Fitting a small helical binder to a bacterial hemoglobin

The site on this hemoglobin from Bacteroidota poses a mixed chemical problem. Its helices present leucines, valines, methionines and aromatic rings, while nearby stretches offer charged side chains and exposed backbone. A binder has to cover the greasy surface without stranding polar groups that would otherwise bond to water. Every effect on binding described here, like every structure, is a computational prediction and not a measurement.

The target sequence is: MTIQEINIVKRTWKLLRDVDPQLLGDVFYRRLFLTYPSVRPMFREPMTTQYHKFVDMLSLIVSRIDRPEEVMSEIAQLAQRHERYGVKPEHYPVVGETLLWTLEQGLGNQWNNDVKQAWEACYQTLVQAMLEKA

The starting design, a minibinder of 68 residues, is: DDEFDDEDDFFDVTEEELESFSPEILTVVLFLLYMQMVYAEATGASPRVRRRYRRLFRAALRALRRAQ

The two are predicted to dock like this:
Amino acid sequence: MTIQEINIVKRTWKLLRDVDPQLLGDVFYRRLFLTYPSVRPMFREPMTTQYHKFVDMLSLIVSRIDRPEEVMSEIAQLAQRHERYGVKPEHYPVVGETLLWTLEQGLGNQWNNDVKQAWEACYQTLVQAMLEKA
Amino acid sequence: DDEFDDEDDFFDVTEEELESFSPEILTVVLFLLYMQMVYAEATGASPRVRRRYRRLFRAALRALRRAQ
């Protein structure tokens, strides 16, 4: 990610975090389950406890996005050691689309193409870190 | 270990169930497990919870590789 993209992500996340973290979690999981109902049985009730965790987890990731290797410090050996799993970035549209849609709803008129592109780069950076260095 | 609810109640899935999921669903599972593992590390979750998440994460990766 570029420095400009990192700054956009951190700034826009701070705006969203200050609004209503329960709402962000609610919007994200409602969209996820509407789009992919087969995912719902993997989660235990009540989902309201998960809304705060979603915001807390994403806040942690955003705070470390300029150093993605630190996000992966304990889980670096979880993926295959030497090779990509043959998973292409275009196969991750589901969560990325749900996340971007959630951000768009929360940011409203602050959402524009530069913000969208920055968050897409953020998501792809996390996916690459998850699959290639883990 | 089977019924540790406070930190891994978030996911109720077996490694065997993961093998039947589509690539799209597996990417959802992987990302959510990744976020959970980052959070568990930062908050000092128990070694048993972290081992469970690592095991599920590896199983989802294997399943995704095979589904492609």

The binder meets the target through an acidic loop near its N terminus and through its second and third helices. Each variant is built from the working design, meaning the best one so far, and is compared with it. Replacements are always in the binder.

The first variant changes D to E at position 9, Y to L at position 34 and M to F at position 35, and is predicted to be deleterious. In the starting design, D9 rests against target R44, while on the second helix Y34 meets target V71, M72, I75 and M130, and M35 meets target F54, M57, L58 and I61. The variant cannot be placed reliably, so its contacts are unknown. A rigid ring may fit poorly where flexible methionine sat, but that is conjecture.

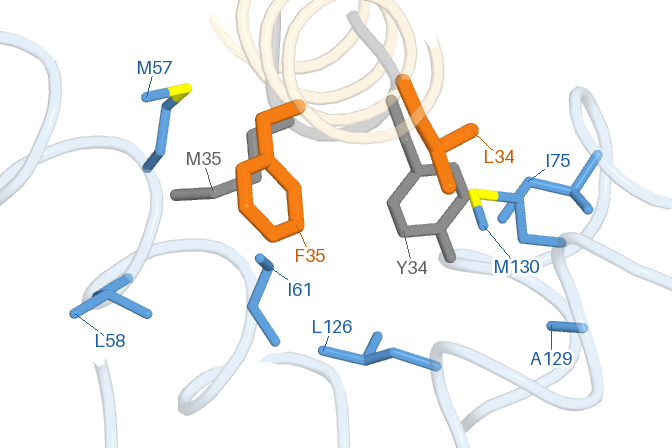
Y to L at position 34 and M to F at position 35 near target M57, L58, I61, I75 and M130, with old side chains gray, new ones orange and target residues blue. Each close-up shows one of several predicted models, with close polar atoms joined by dashes; only those that persist from model to model count as bonds in the text.

Changing D to N at position 12 is predicted to be neutral. This loop residue makes a backbone hydrogen bond with target M42 either way, which may be why its charge matters little.

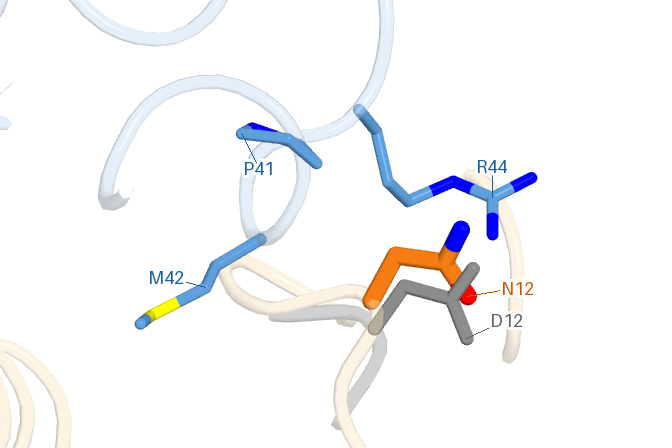
D to N at position 12, beside target P41, M42 and R44.

Next come F to Y at position 10, V to I at position 29 and Q to N at position 36, and the modelled interaction stays about the same. The ring at position 10 keeps target Q50 and trades target F43 for K53. The two helix positions still touch target M42 and M57, respectively.

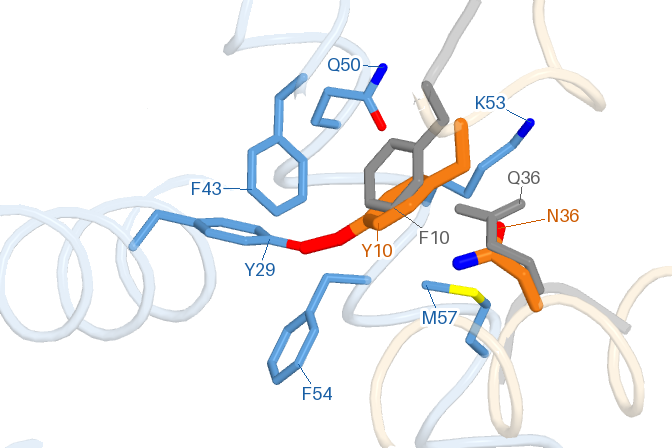
F to Y at position 10 and Q to N at position 36, with target F43, Q50, K53 and M57.

On its own, V to I at position 28 is predicted to be neutral. This second-helix residue sits among target L32, V39, V94 and V95, and the larger isoleucine also reaches target Y36. The added contact brings no clear advantage, so the starting sequence remains the working design.

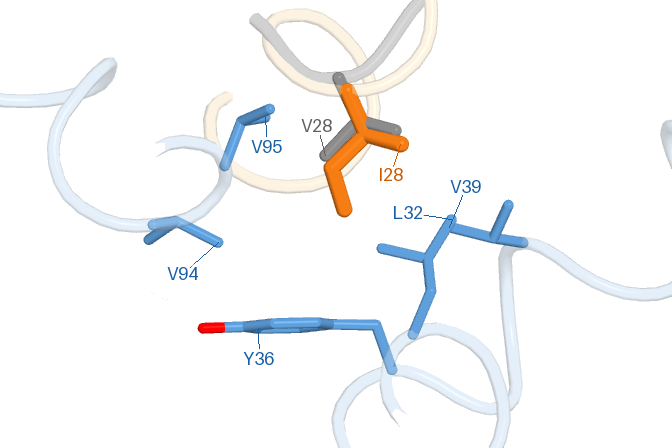
V to I at position 28, among target L32, Y36, V39, V94 and V95.

With F to L at position 10, V to I at position 28 and Y to F at position 34, the modelled interaction gets stronger. Binder L10 gives up the ring's contact with target F43, but its backbone now hydrogen-bonds to target R44 and Q50, and the backbone of binder F11 also bonds to R44. Binder I28 trades target V39 for Y36, and F34 keeps target I75 and M130 while leaving V71 and M72. Since isoleucine alone was neutral, a better-seated loop is a plausible cause, though position 34 may contribute. All three replacements are carried forward.

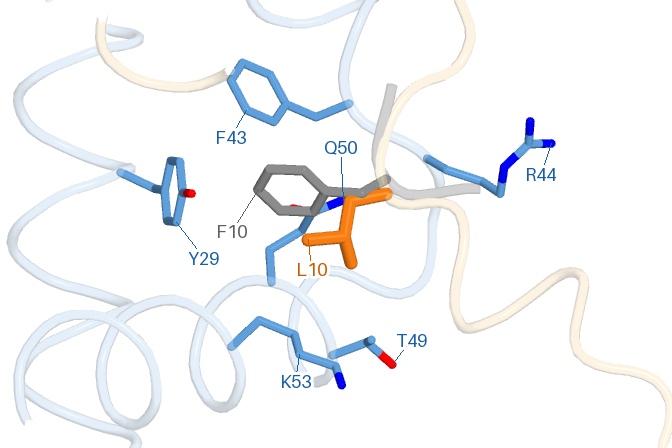
F to L at position 10, near target F43, R44, Q50 and K53.

In the third helix, R to H at position 54 and L to I at position 64 are together predicted to be neutral. Position 54 only grazes target L78 before and after, and position 64 loosens its contact with target V87 at no evident cost.

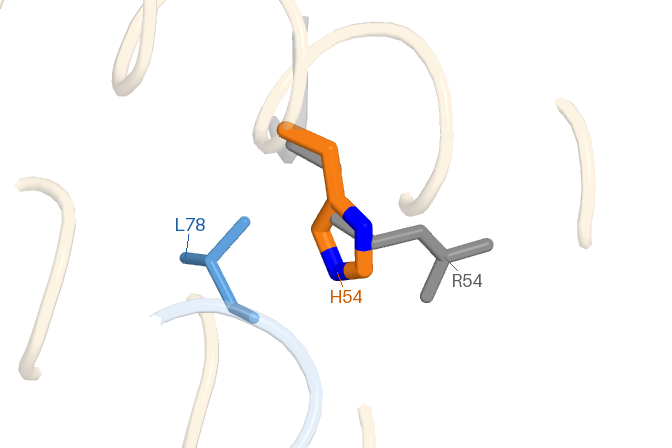
R to H at position 54, next to target L78.

Pairing F to D at position 11 with M to W at position 37 makes the modelled interaction much weaker. In the working design, F11 lies against target M42 and F43, and M37 against target L78. No trustworthy arrangement emerges for the variant. A carboxylate would suit the greasy patch poorly and tryptophan could crowd the helix contact, but the two effects cannot be separated.

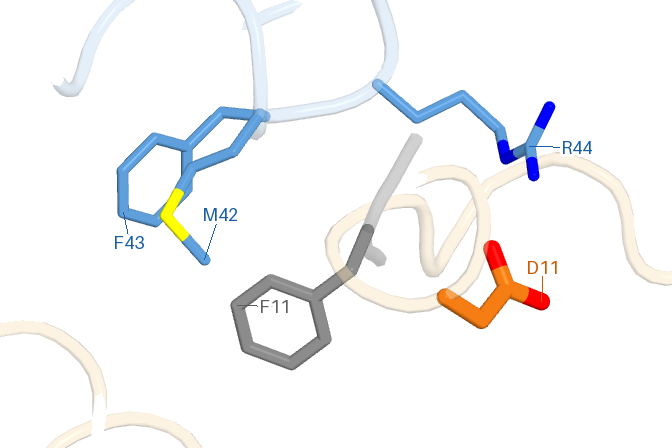
F to D at position 11 near target M42, F43 and R44, with the variant laid onto the earlier design's pose.

Replacing D with E at position 6 is predicted to be neutral. The longer side chain turns a glancing contact with target R44 into a salt bridge. Such pairs often gain little when water competes for both charges, which may be the case here.

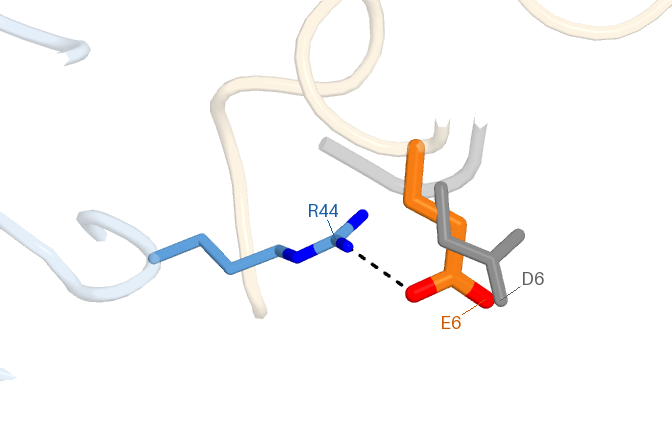
D to E at position 6, beside target R44.

The combination of L to N at position 10, A to R at position 42 and R to T at position 58 is predicted to be beneficial. Binder N10 retains the backbone pairing with target R44, adds hydrogen bonds to the backbone of target R44 and P46, and bonds to target Q50. An amide can both donate and accept hydrogen bonds, which suits an exposed loop. Position 42 only skims the target and position 58 has no lasting contact, so asparagine is the likeliest contributor, although it is not tested alone. All three join the working design.

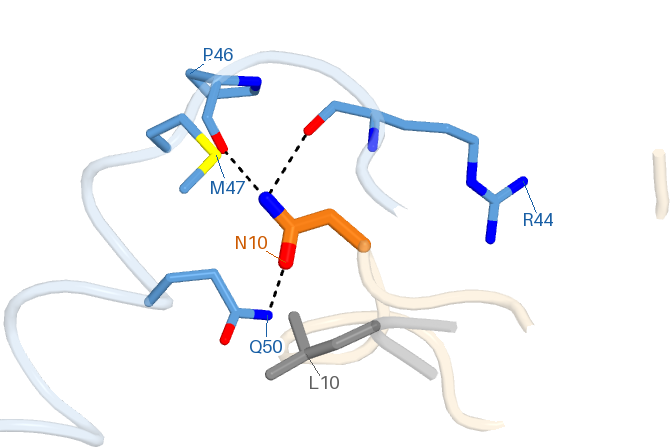
L to N at position 10 near target R44, P46, M47 and Q50, with the old binder laid onto the new pose.

After F to L at position 57 and R to Y at position 65, the modelled interaction gets much weaker. The smaller leucine loses the ring's contact with target A79. Binder R65 had formed a salt bridge with target E83 and both leaned on target Y85 and bonded to its backbone, whereas tyrosine merely brushes Y85. Either loss could loosen the third helix.

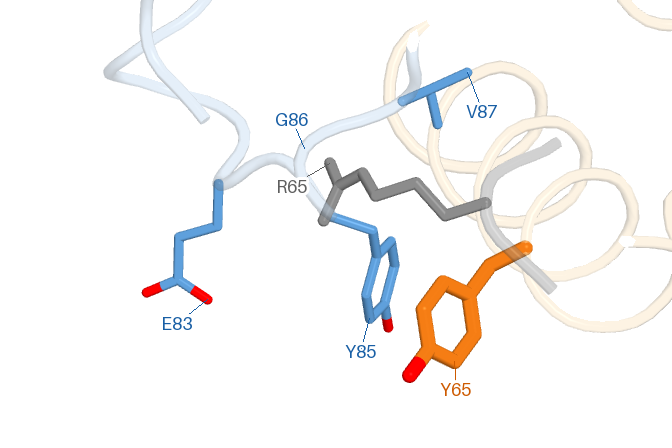
R to Y at position 65, with target E83, Y85, G86 and V87.

A variant with D to E at position 8, N to S at position 10 and Y to Q at position 39 is predicted to be strongly deleterious. Position 8 keeps its backbone bond to target K53. Serine preserves the backbone pairing with target R44 and bonds to target Q50 and K53, but lacks asparagine's additional bonds to the backbone of R44 and P46. Glutamine loses the tyrosine's contact with target D56. The shorter reach at position 10 and the missing ring at 39 are both plausible causes.

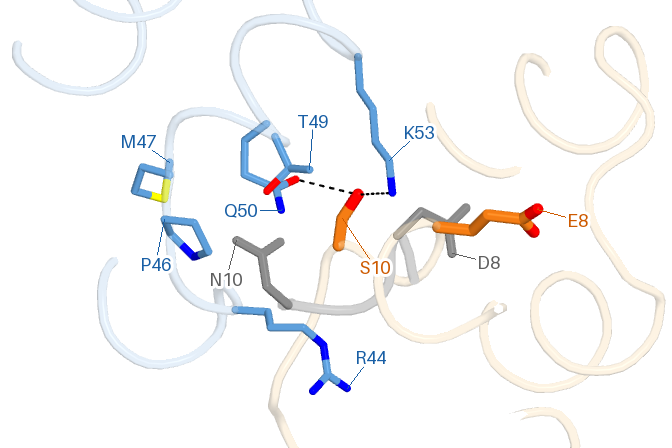
N to S at position 10 and D to E at position 8, near target R44, P46, Q50 and K53.

The replacements D to V at position 9, F to V at position 11 and E to V at position 41 weaken the modelled interaction. Position 9 had little contact to lose, and position 41 still meets target L78. Binder V11 touches target M42 but no longer F43, suggesting that a small hydrophobic side chain covers too little of this patch.

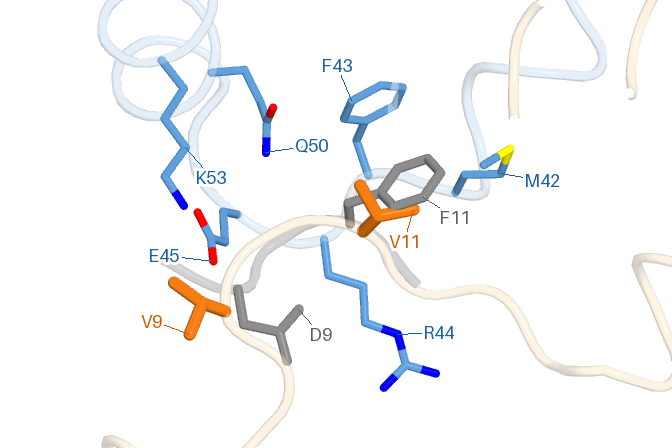
F to V at position 11 and D to V at position 9, near target M42, F43, R44 and K53.

A single replacement, I to L at position 25, is predicted to be beneficial. Near the start of the second helix, isoleucine touches target Y36, while leucine spans target Y36 and M42. Close by, binder S22 gains a hydrogen bond to Y36 and binder P23 meets target Y92. The two side chains are the same size, so moving the branch away from the backbone probably improves the fit. The working design takes on L25.

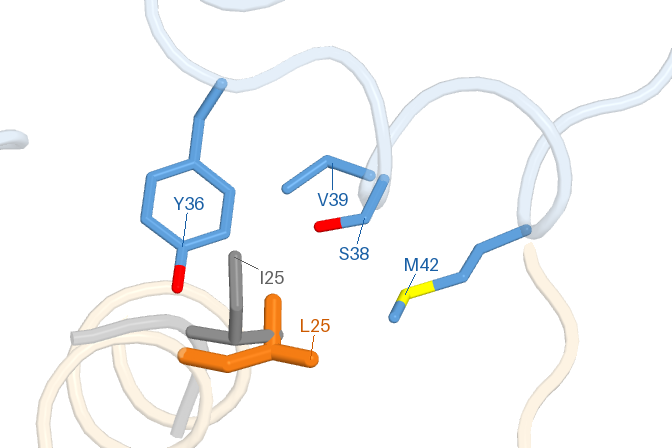
I to L at position 25, among target Y36, S38, V39 and M42.

Making N to F at position 10, D to A at position 12 and L to E at position 25 leaves the modelled interaction much weaker, and the binder shifts on the target. Phenylalanine touches target Y29, F43, M47 and Q50 but cannot supply the amide's hydrogen bonds. Alanine keeps the backbone bond to target M42. Glutamate leaves target Y36 and M42 for S38 and V39. The likely trouble is a greasy group at a polar site, a charge at a greasy one, or both.

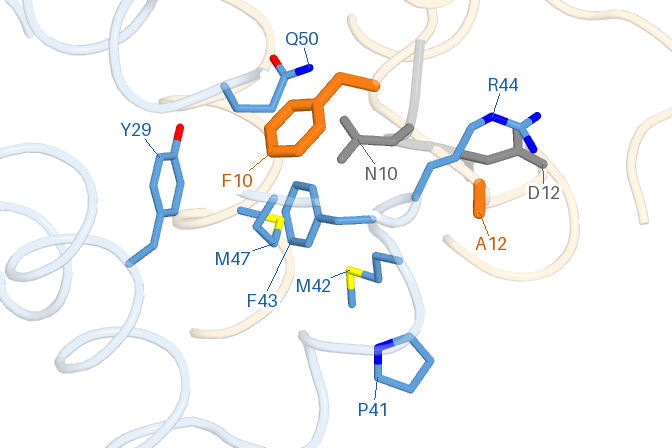
N to F at position 10 and D to A at position 12, with target Y29, M42, F43, R44, M47 and Q50.

Together, E to P at position 7 and T to R at position 58 are predicted to be neutral. Position 7 has no stable partner in either form. The restored arginine bonds to the backbone of target A79 and lies along target R81, yet these contacts bring no net gain, and neither replacement is kept.

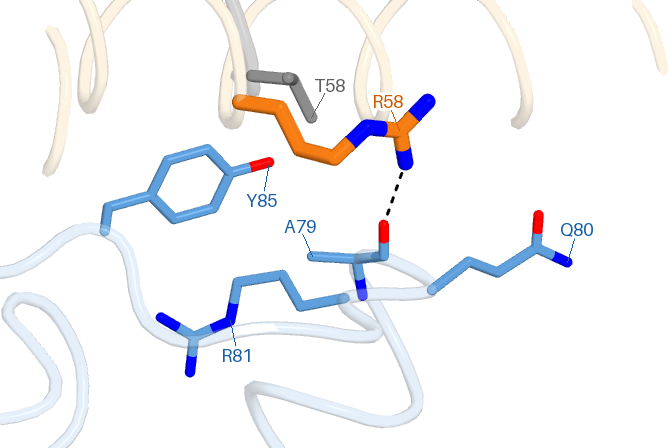
T to R at position 58, near target A79, Q80, R81 and Y85.

With D to N at position 12 and T to F at position 27, the modelled interaction gets stronger. Position 12 keeps its backbone bond to target M42. On the second helix, threonine touched only target Y92, whereas phenylalanine also reaches target P89, V127 and L131, a hydrophobic cluster well suited to a ring. Because the replacement at position 12 was neutral alone in the starting design, F27 probably accounts for the gain. Both are carried forward.

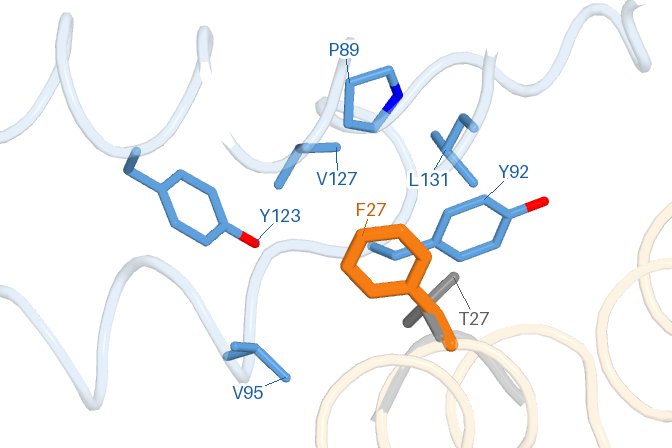
T to F at position 27, among target P89, Y92, V127 and L131.

Combining F to W at position 11, F to L at position 27 and V to T at position 29 is predicted to be deleterious. Tryptophan still covers target M42 and F43, and threonine still meets M42, though it brings a hydroxyl to a nonpolar contact. Leucine retains target Y92 and L131 but falls short of P89 and V127. That fits a preference for the larger ring at position 27, without clearing the other replacements.

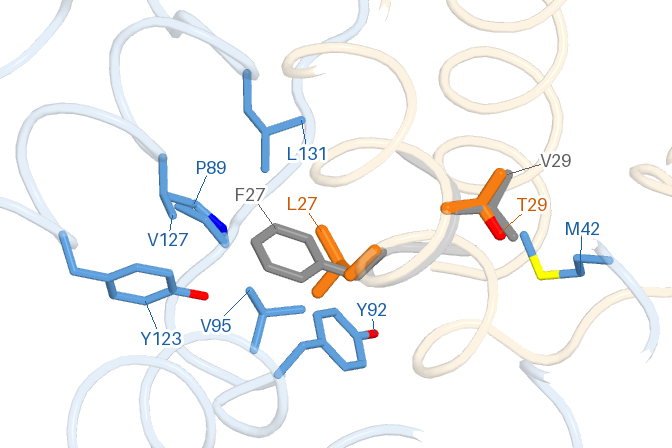
F to L at position 27 and V to T at position 29, with target M42, P89, Y92, V127 and L131.

The set of F to T at position 27, F to L at position 34 and Q to Y at position 36 is predicted to be strongly deleterious. Threonine again reaches only target Y92. Leucine keeps the same partners as the ring it replaces, while tyrosine gains contact with target F43 and loses a hydrogen bond to target K53. Uncovering the cluster around position 27 probably explains part of the decline.

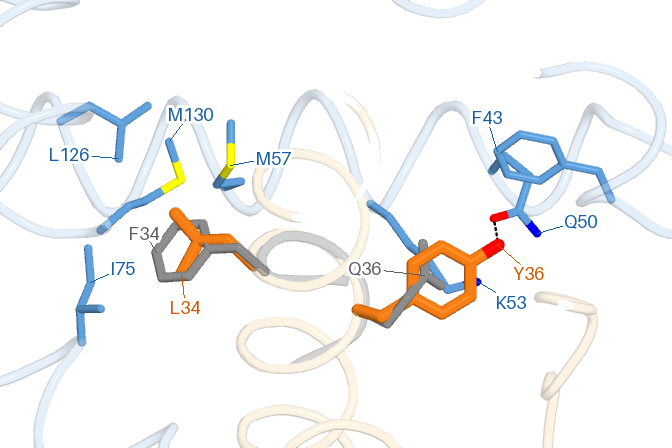
F to L at position 34 and Q to Y at position 36, near target F43, Q50, K53, M57, I75 and M130.

The best design overall is therefore the one that gained N12 and F27: DDEFDDEDDNFNVTEEELESFSPELLFIVLFLLFMQMVYAERTGASPRVRRRYRRLFTAALRALRRAQ

It differs from the start by N10, N12, L25, F27, I28, F34, R42 and T58. Its modelled interaction is much stronger than that of the starting design, and its interface is predicted with confidence.

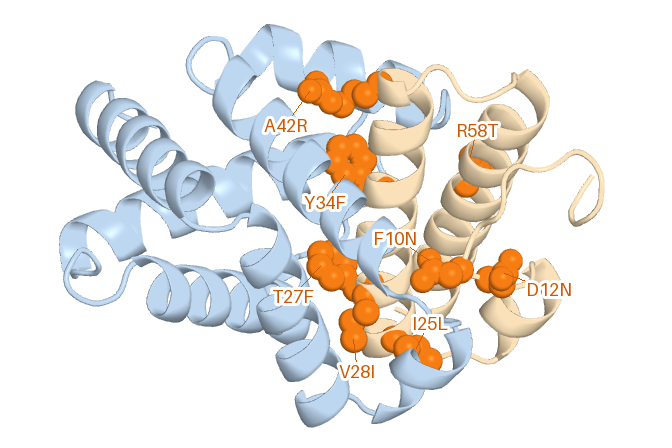
The whole final complex, with the target pale blue, the binder pale orange and the side chains that differ from the start as orange spheres.

For this target, the predictions favor a second helix with a closely fitted hydrophobic face. The clearest preferences are leucine at position 25, spanning target Y36 and M42, and phenylalanine at position 27, against target P89, Y92, V127 and L131. Binder I28, F31, L32, F34 and M35 continue that face, although their individual contributions are less certain. Where the helix meets target Q50, K53 and D56, the best design keeps Q36 and Y39.

In the loop, the predictions favor asparagine at position 10, hydrogen-bonded to the target backbone at R44 and P46, beside phenylalanine at position 11, covering target M42 and F43. Position 12 works through its backbone and accepts aspartate or asparagine. On the third helix, they favor keeping F57 and R65 near target A79 and Y85.

The changes to avoid, judging from variants with several replacements, are acidic residues at positions 11 and 25, smaller side chains at 11 and 27, and loss of the amide at 10. Extra polar contacts from positions 6 and 58 bring no predicted benefit, so matching shape on the hydrophobic face and satisfying the target's exposed backbone appear to matter more.